# A minibinder against an Ltp-like HTH protein

The target is a putative host cell surface-exposed lipoprotein from Actinomycetes, containing an Ltp-like HTH region. The sequence used may be a single domain.

Target sequence: MEEPPAPPVAEAPPAPEAPPAASLSQQNAIGSAESYLDFSAFSRTGLIGQLEFEGFSTEDATFAVDSIAPDWNAQAAEKAQSYLDFSTFSRQGLIDQLVFEGFSVAEAEHGATAVGY

Starting binder, 87 residues: NEKLREKAEEMLEALKEAIEEEDNPYIFFEALIVVKMVEKMLEKGKSELALRALMYVFKKHGIDEDEYEELLEEGEEALEEAEEEEQ

The site is mostly helical and rich in aromatic side chains. Binder helix 2 runs from target Phe100 and Gln97, past Tyr83 and Phe86, to Phe39. Binder helix 3 covers target Tyr36, Gln50 and Phe53.

All structures and outcomes here are computed rather than measured, so real binding may differ. Each candidate makes substitutions in the best binder so far, the incumbent, and is compared with it.

## Helix 2 and the target's aromatic surface

Q: What does F29Y do, early in helix 2?

A: Computed binding holds level, and the starting design remains the incumbent. Both rings rest against target Tyr83, Ser87 and Phe89. Tyrosine adds a hydrogen bond to Ser87, which may only repay the cost of taking its hydroxyl out of water.

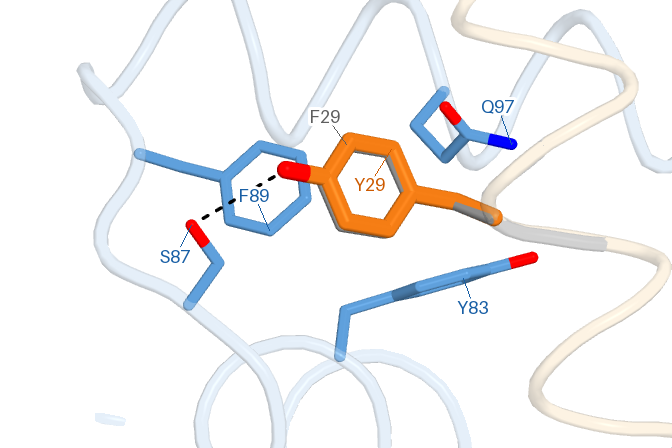
F29Y, with the old side chain in gray, the new one in orange, and target Tyr83, Ser87, Phe89 and Gln97 in blue. Here and below, any dashes link polar atoms that lie close in one sampled model; only those that persist from model to model count as bonds in the text.

Q: How does L32P+M41F fare in the same helix?

A: The calculation strongly disfavors it. In the incumbent, binder Leu32 touches target Phe86, and binder Met41 lies against target Tyr36 and Phe39. The candidate cannot be placed reliably, so its contacts are unknown. Proline lacks the backbone NH that a helix needs and is a plausible cause, but the bulkier phenylalanine could also contribute.

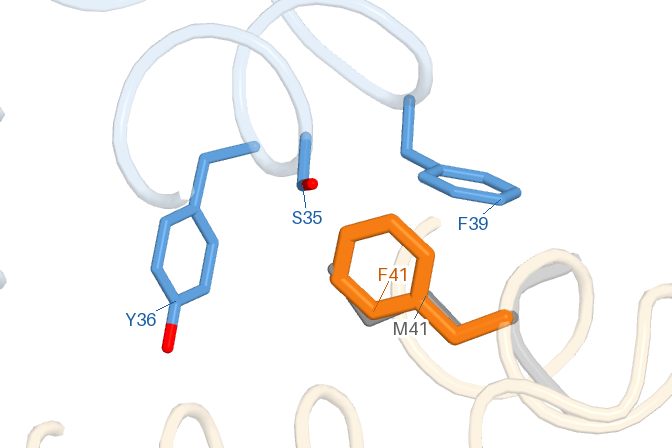
M41F laid onto the earlier design's pose, beside target Ser35, Tyr36 and Phe39.

Q: What happens when I33D puts a charge in helix 2?

A: Computed binding is about the same, and the substitution is not kept. Binder Ile33 leans on target Ser82, Tyr83 and Phe86. Aspartate keeps Phe86, forms a salt bridge with target Lys79 and hydrogen-bonds to Ser82. Binder Lys36 also gains a hydrogen bond to target Ser82 and a salt bridge with target Asp85. The polar gains may simply balance the lost hydrophobic contact.

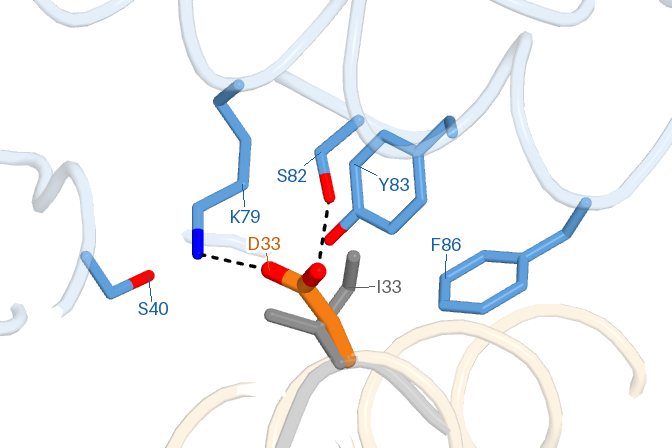
I33D among target Lys79, Ser82, Tyr83 and Phe86.

Q: What comes of E30M+L32I, also in helix 2?

A: The calculation has no real preference, so the incumbent stays. Binder Glu30 sits close to the like charge of target Glu101, whereas methionine is neutral and touches target Phe100. Binder Ile32 meets target Phe86 as leucine does, and binder Phe29 loses target Ser87. Removing the charge pairing brings no net gain in this combination.

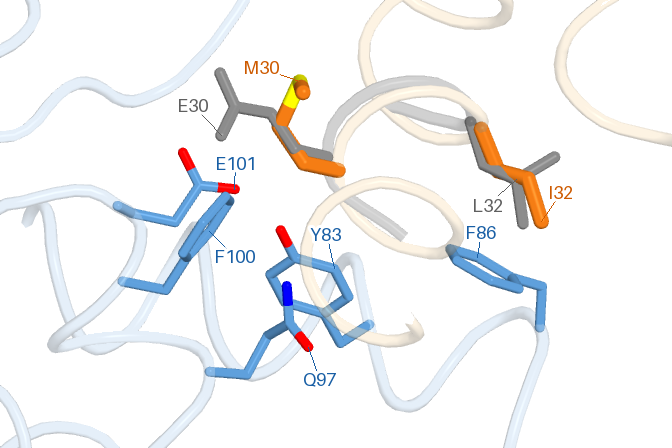
E30M+L32I with target Phe86, Phe100 and Glu101.

## Helix 3 beside target Gln50

Q: What is the effect of R52Q in helix 3?

A: Computed binding goes up, and this candidate becomes the incumbent. Arginine and glutamine both make a backbone hydrogen bond with target Gln50 and lie against target Glu54, so the contacts do not explain the gain. A shorter, neutral side chain may cost less to hold at the interface.

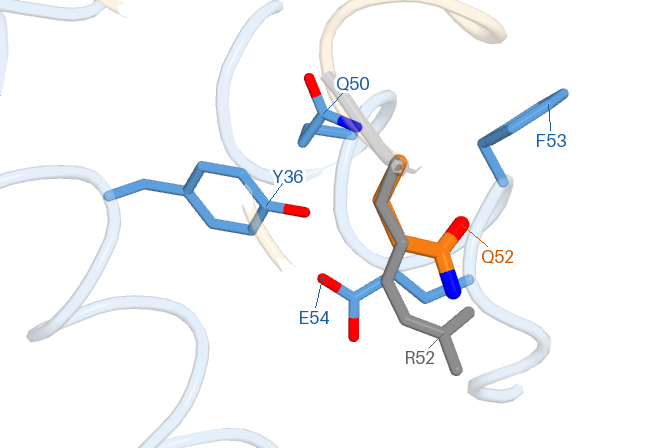
R52Q near target Gln50, Phe53 and Glu54.

Q: With Gln52 in the binder, how does A53M+Y56L compare?

A: Computed binding goes down sharply. Binder Ala53 only grazes target Tyr36 and Gln50, while methionine presses against both and reaches target Phe42. Binder Tyr56 covers target Gly49, Gln50 and Phe53, and leucine loses Gly49. Binder Glu48 also ends up near the like charge of target Glu54. Crowding, repulsion or the loss of a flat ring over glycine could each be responsible.

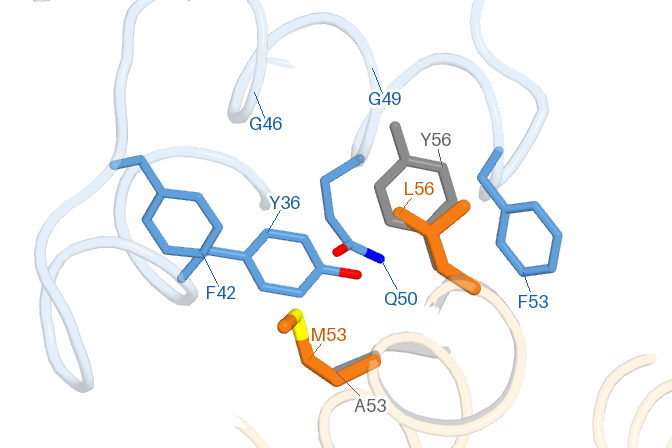
A53M+Y56L with target Tyr36, Phe42, Gly49, Gln50 and Phe53.

## The early turns of helix 2

Q: What follows from F29L, which trades a ring for a branched chain?

A: Computed binding hardly moves, and phenylalanine stays. Leucine keeps target Ser87 and Phe89 but exchanges Tyr83 for Gln97. Binder Glu30 now touches target Phe100 and Tyr83, hydrogen-bonding to the latter, which may make up for the missing ring.

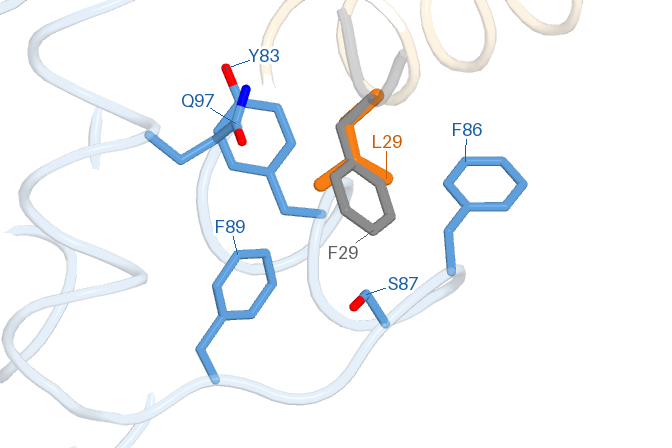
F29L beside target Tyr83, Ser87, Phe89 and Gln97.

Q: How does the calculation treat E30S+I33D?

A: It favors the pair, which joins R52Q in the new incumbent. Binder Ser30 hydrogen-bonds to target Glu101, where glutamate had placed a like charge. Binder Asp33 gives up isoleucine's contact with target Tyr83, keeps Phe86, and gains a salt bridge with Lys79 and a hydrogen bond to Ser82. Binder Phe29 also reaches target Gln97.

Better matching of charges is a likely reason. I33D alone made no difference in the starting design, but E30S is untested alone, so the gain could come from serine or from the combination.

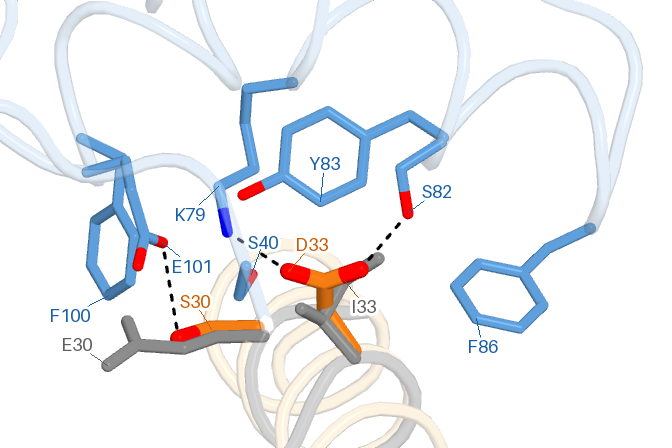
E30S+I33D with target Lys79, Ser82, Phe86 and Glu101.

Q: What does F29Y+L72M do, changing helices 2 and 4 together?

A: It leaves computed binding much as it was, and neither substitution is kept. Binder Phe29 now sits among target Tyr83, Phe86, Ser87, Phe89 and Gln97. Tyrosine retains these neighbors and hydrogen-bonds to Ser87. Binder position 72 has no lasting contact with the target as either leucine or methionine.

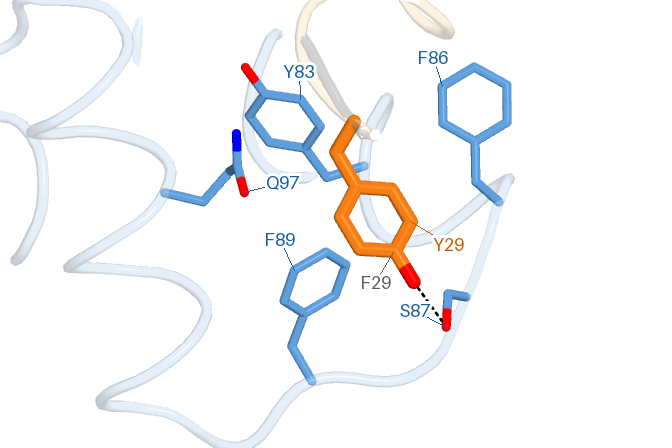
F29Y amid target Tyr83, Phe86, Ser87, Phe89 and Gln97.

Q: And F29Y by itself on this incumbent?

A: The result is a tie, so the binder keeps Phe29. The ring has the same neighbors and again adds a hydrogen bond to target Ser87. An extra hydrogen bond need not raise predicted affinity.

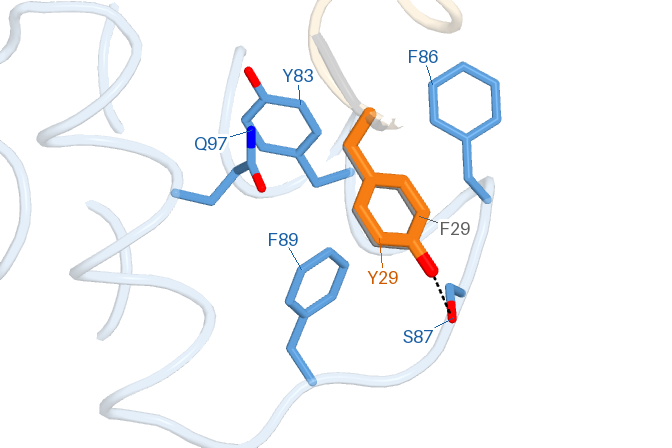
F29Y with target Tyr83, Ser87 and Phe89.

## Helix 3 along target Tyr36 and Phe53

Q: What is the result of P25L+Y56I, in helices 2 and 3?

A: The pair is heavily disfavored by the calculation. Binder position 25 only brushes target Gln97, before and after. Binder Ile56 keeps target Gln50 and Phe53 but loses tyrosine's contact with Gly49. Binder Gln52 loses its backbone hydrogen bond with target Gln50, and binder Phe29 parts from target Gln97. Both replacements of Tyr56 accompany large losses, suggesting that its ring matters, though neither is made alone.

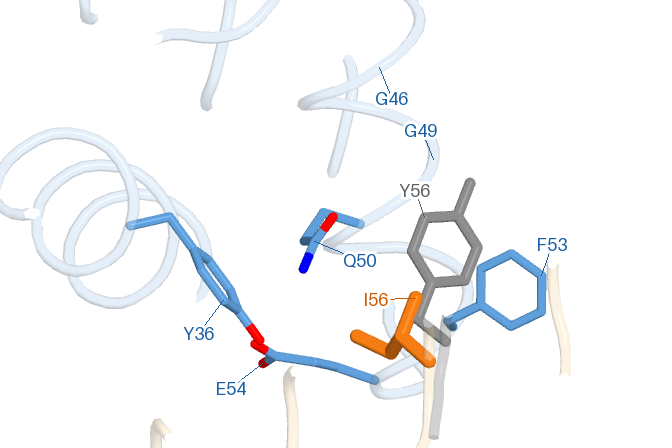
Y56I facing target Gly49, Gln50 and Phe53.

Q: How does helix 3 respond to L49F?

A: Computed binding stays level, and the incumbent stands. Binder Leu49 touches target Ser35, Tyr36 and Phe39, and phenylalanine trades Phe39 for Ser32. Binder Lys36 gains a hydrogen bond to target Ser82, while binder Gln52 loses its bond with target Gln50. These changes may cancel.

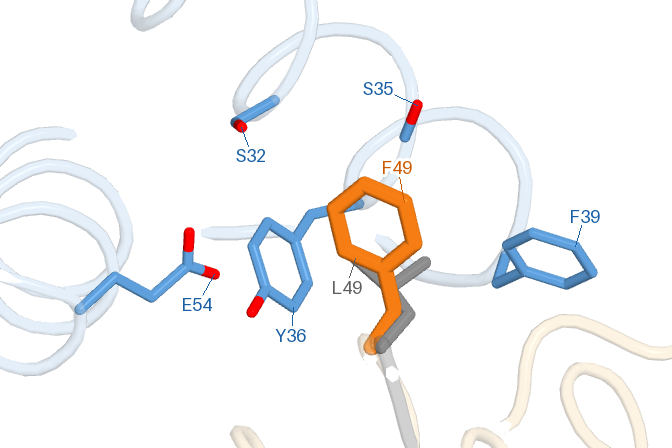
L49F beside target Ser32, Ser35, Tyr36 and Phe39.

Q: What about M55F, further along that helix?

A: Computed binding goes down steeply, so methionine stays. Either side chain contacts target Phe53, and binder Ser30 gains a contact with target Phe100, so the contacts leave the loss unexplained. A rigid ring may fit poorly where flexible methionine can adapt.

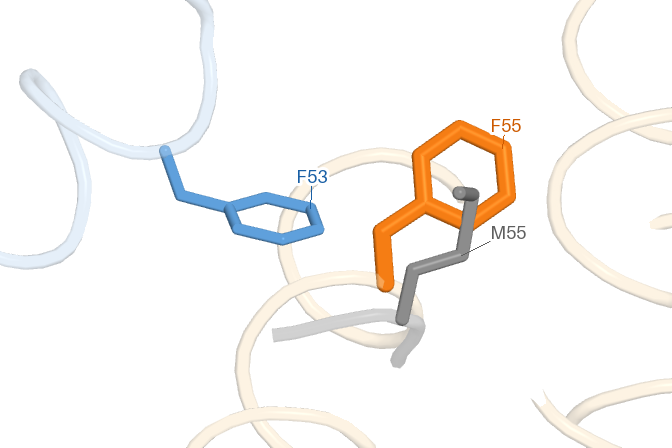
M55F next to target Phe53.

## Helix 2 and the margins of the interface

Q: What happens with E2K+F29Y, which includes a charge reversal in helix 1?

A: The calculation neither favors nor disfavors it, and it is set aside. Binder position 2 makes no consistent target contact with either charge. Binder Tyr29 keeps phenylalanine's contacts and again hydrogen-bonds to target Ser87.

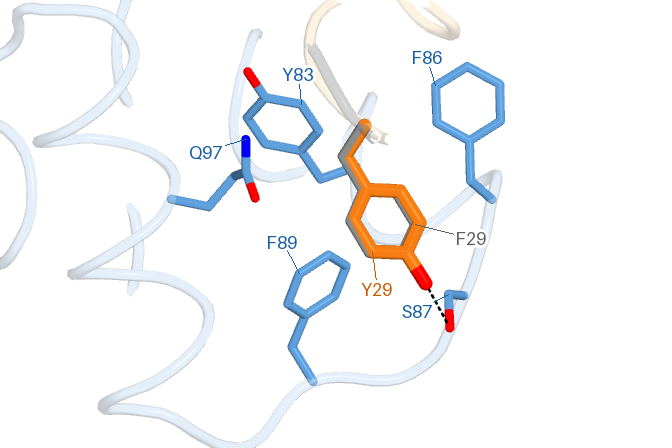
F29Y near target Phe86, Ser87, Phe89 and Gln97.

Q: How do the added acids of P25E+G62E fare?

A: Computed binding is essentially unchanged, and neither is adopted. Binder Glu25, like proline, only skims target Gln97. Binder position 62, in a loop, has no regular target partner before or after. Both charges probably lie too far out to matter.

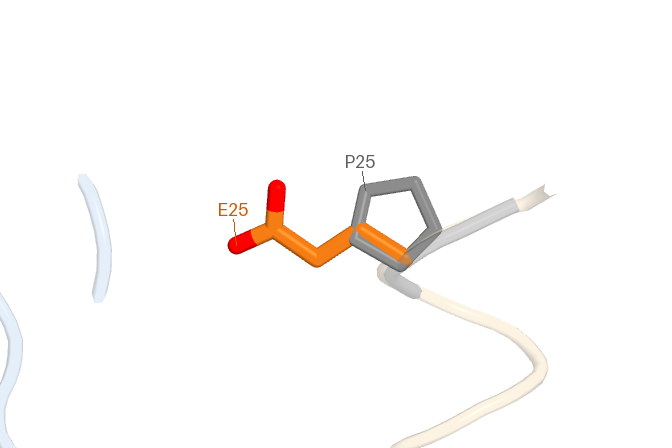
P25E, with no target residue close enough to be drawn.

Q: What does L32A+L49Y do, shrinking one side chain and enlarging another?

A: It comes out even with the incumbent, which stays. Binder Ala32 still touches target Phe86. Binder Tyr49 keeps target Ser35 and Tyr36 and swaps Phe39 for Ser32. As with L49F, binder Lys36 gains a hydrogen bond to target Ser82 and binder Gln52 loses its own with target Gln50. Both substituted positions appear tolerant of size.

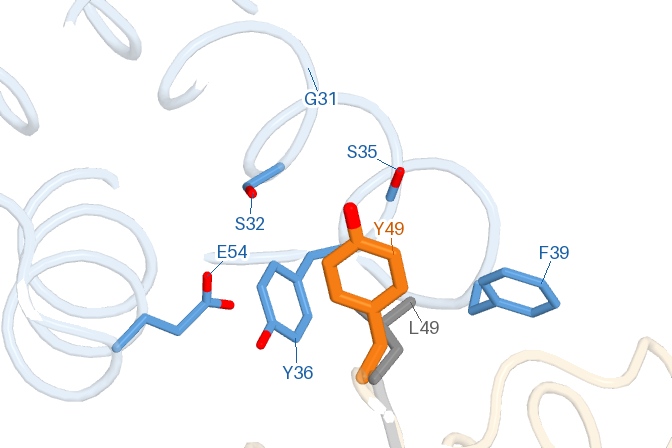
L49Y with target Ser32, Ser35, Tyr36 and Phe39.

Q: What if L32F+D33Y places adjacent rings on helix 2?

A: Computed binding shows little change, and the pair is not carried forward. Binder Phe32 keeps leucine's contact with target Phe86. Binder Tyr33 gives up aspartate's salt bridge and hydrogen bond, but spreads over target Ser40, Lys79, Ser82, Tyr83 and Phe86 and hydrogen-bonds to the backbone of Ala41. Elsewhere, binder Ser30 gains target Phe100, while binder Phe29 and Met37 lose target Phe86 and Phe39, respectively. Broader contact may compensate for the lost charge pair.

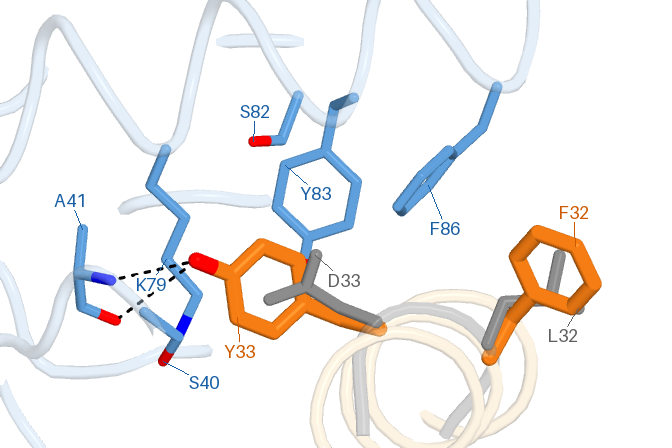
L32F+D33Y among target Ser40, Ala41, Lys79, Ser82, Tyr83 and Phe86.

Q: How does D33R+K59R, in helices 2 and 3, compare?

A: It is disfavored by the calculation. Binder Arg33 still hydrogen-bonds to target Ser82 and touches Tyr83 and Phe86, but puts a positive charge by target Lys79 where aspartate made a salt bridge. Binder Arg59 meets target Phe53 as lysine does. Binder Phe29 loses target Gln97, and binder Ser30 gains target Phe100. Repulsion from Lys79 is the likelier cause, although K59R cannot be excluded.

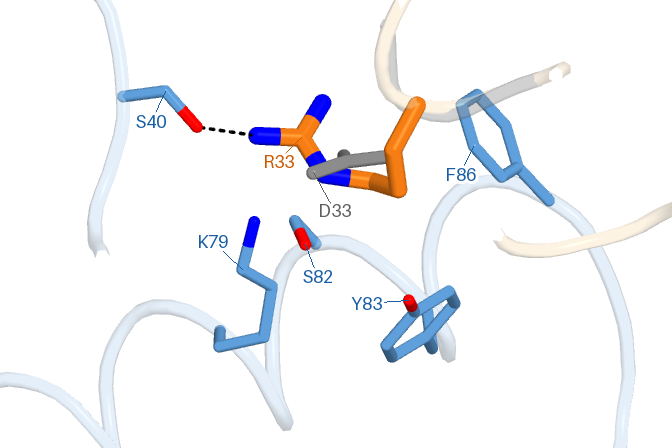
D33R near target Lys79, Ser82, Tyr83 and Phe86.

Q: What does the charge reversal E48K do in helix 3?

A: Computed binding holds steady, and the incumbent remains. Neither glutamate nor lysine engages the target consistently here. Binder Lys36 gains a hydrogen bond to target Ser82 without evident benefit.

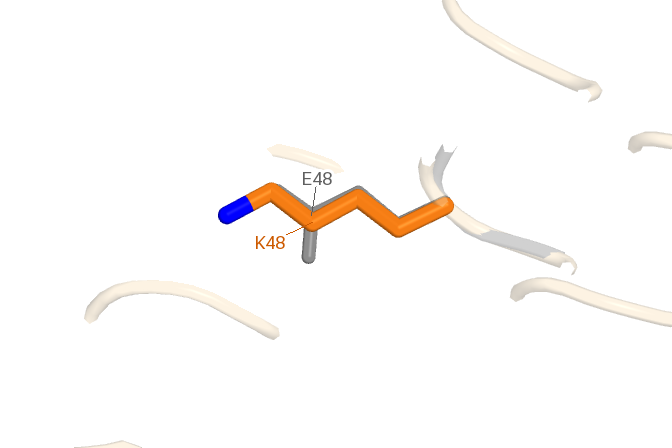
E48K, with no target residue near enough to show.

## The whole interface

The best design overall carries E30S+I33D+R52Q. The calculation favors it over the start, and its interface is predicted with confidence.

Final sequence: NEKLREKAEEMLEALKEAIEEEDNPYIFFSALDVVKMVEKMLEKGKSELALQALMYVFKKHGIDEDEYEELLEEGEEALEEAEEEEQ

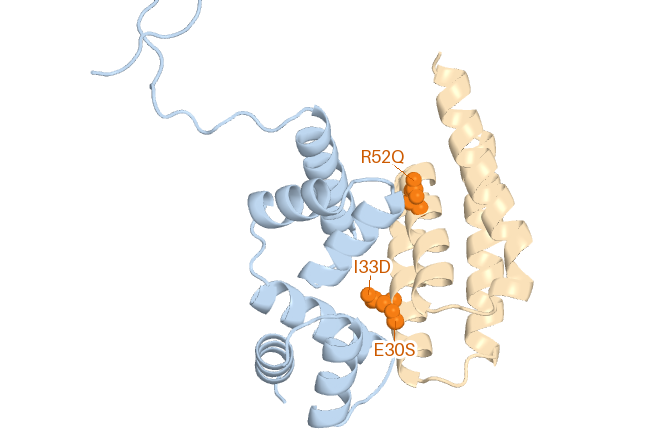
The final complex, with the target in pale blue, the binder in pale orange and the side chains changed by E30S+I33D+R52Q as orange spheres.

The predictions favor a binder that covers the target's aromatic surface with two helices. On helix 2, Tyr26 meets target Asp96, Gln97 and Phe100, Phe29 sits by target Tyr83 and Phe89, and Met37 and Met41 gather with nearby lysines around target Phe39. On helix 3, Met55, Tyr56 and Lys59 surround target Phe53. The calculation prefers flexible methionine to phenylalanine at binder position 55, glutamine to arginine at 52, and probably tyrosine to a branched aliphatic side chain at 56.

Near the target's charges, the predictions favor binder Ser30 and Asp33 together: a small hydrogen-bond donor facing target Glu101 and an acid facing target Lys79. Tyrosine at 33 does about as well when paired with L32F. Binder positions 29, 32 and 49 accept several nonpolar or aromatic side chains without gain, and charge changes outside the contact surface make little difference.

The clearest substitution to avoid is M55F. On the less certain evidence of paired substitutions, the predictions also argue against proline in the middle of helix 2, replacing binder Tyr56 with leucine or isoleucine, and placing a positive charge beside target Lys79.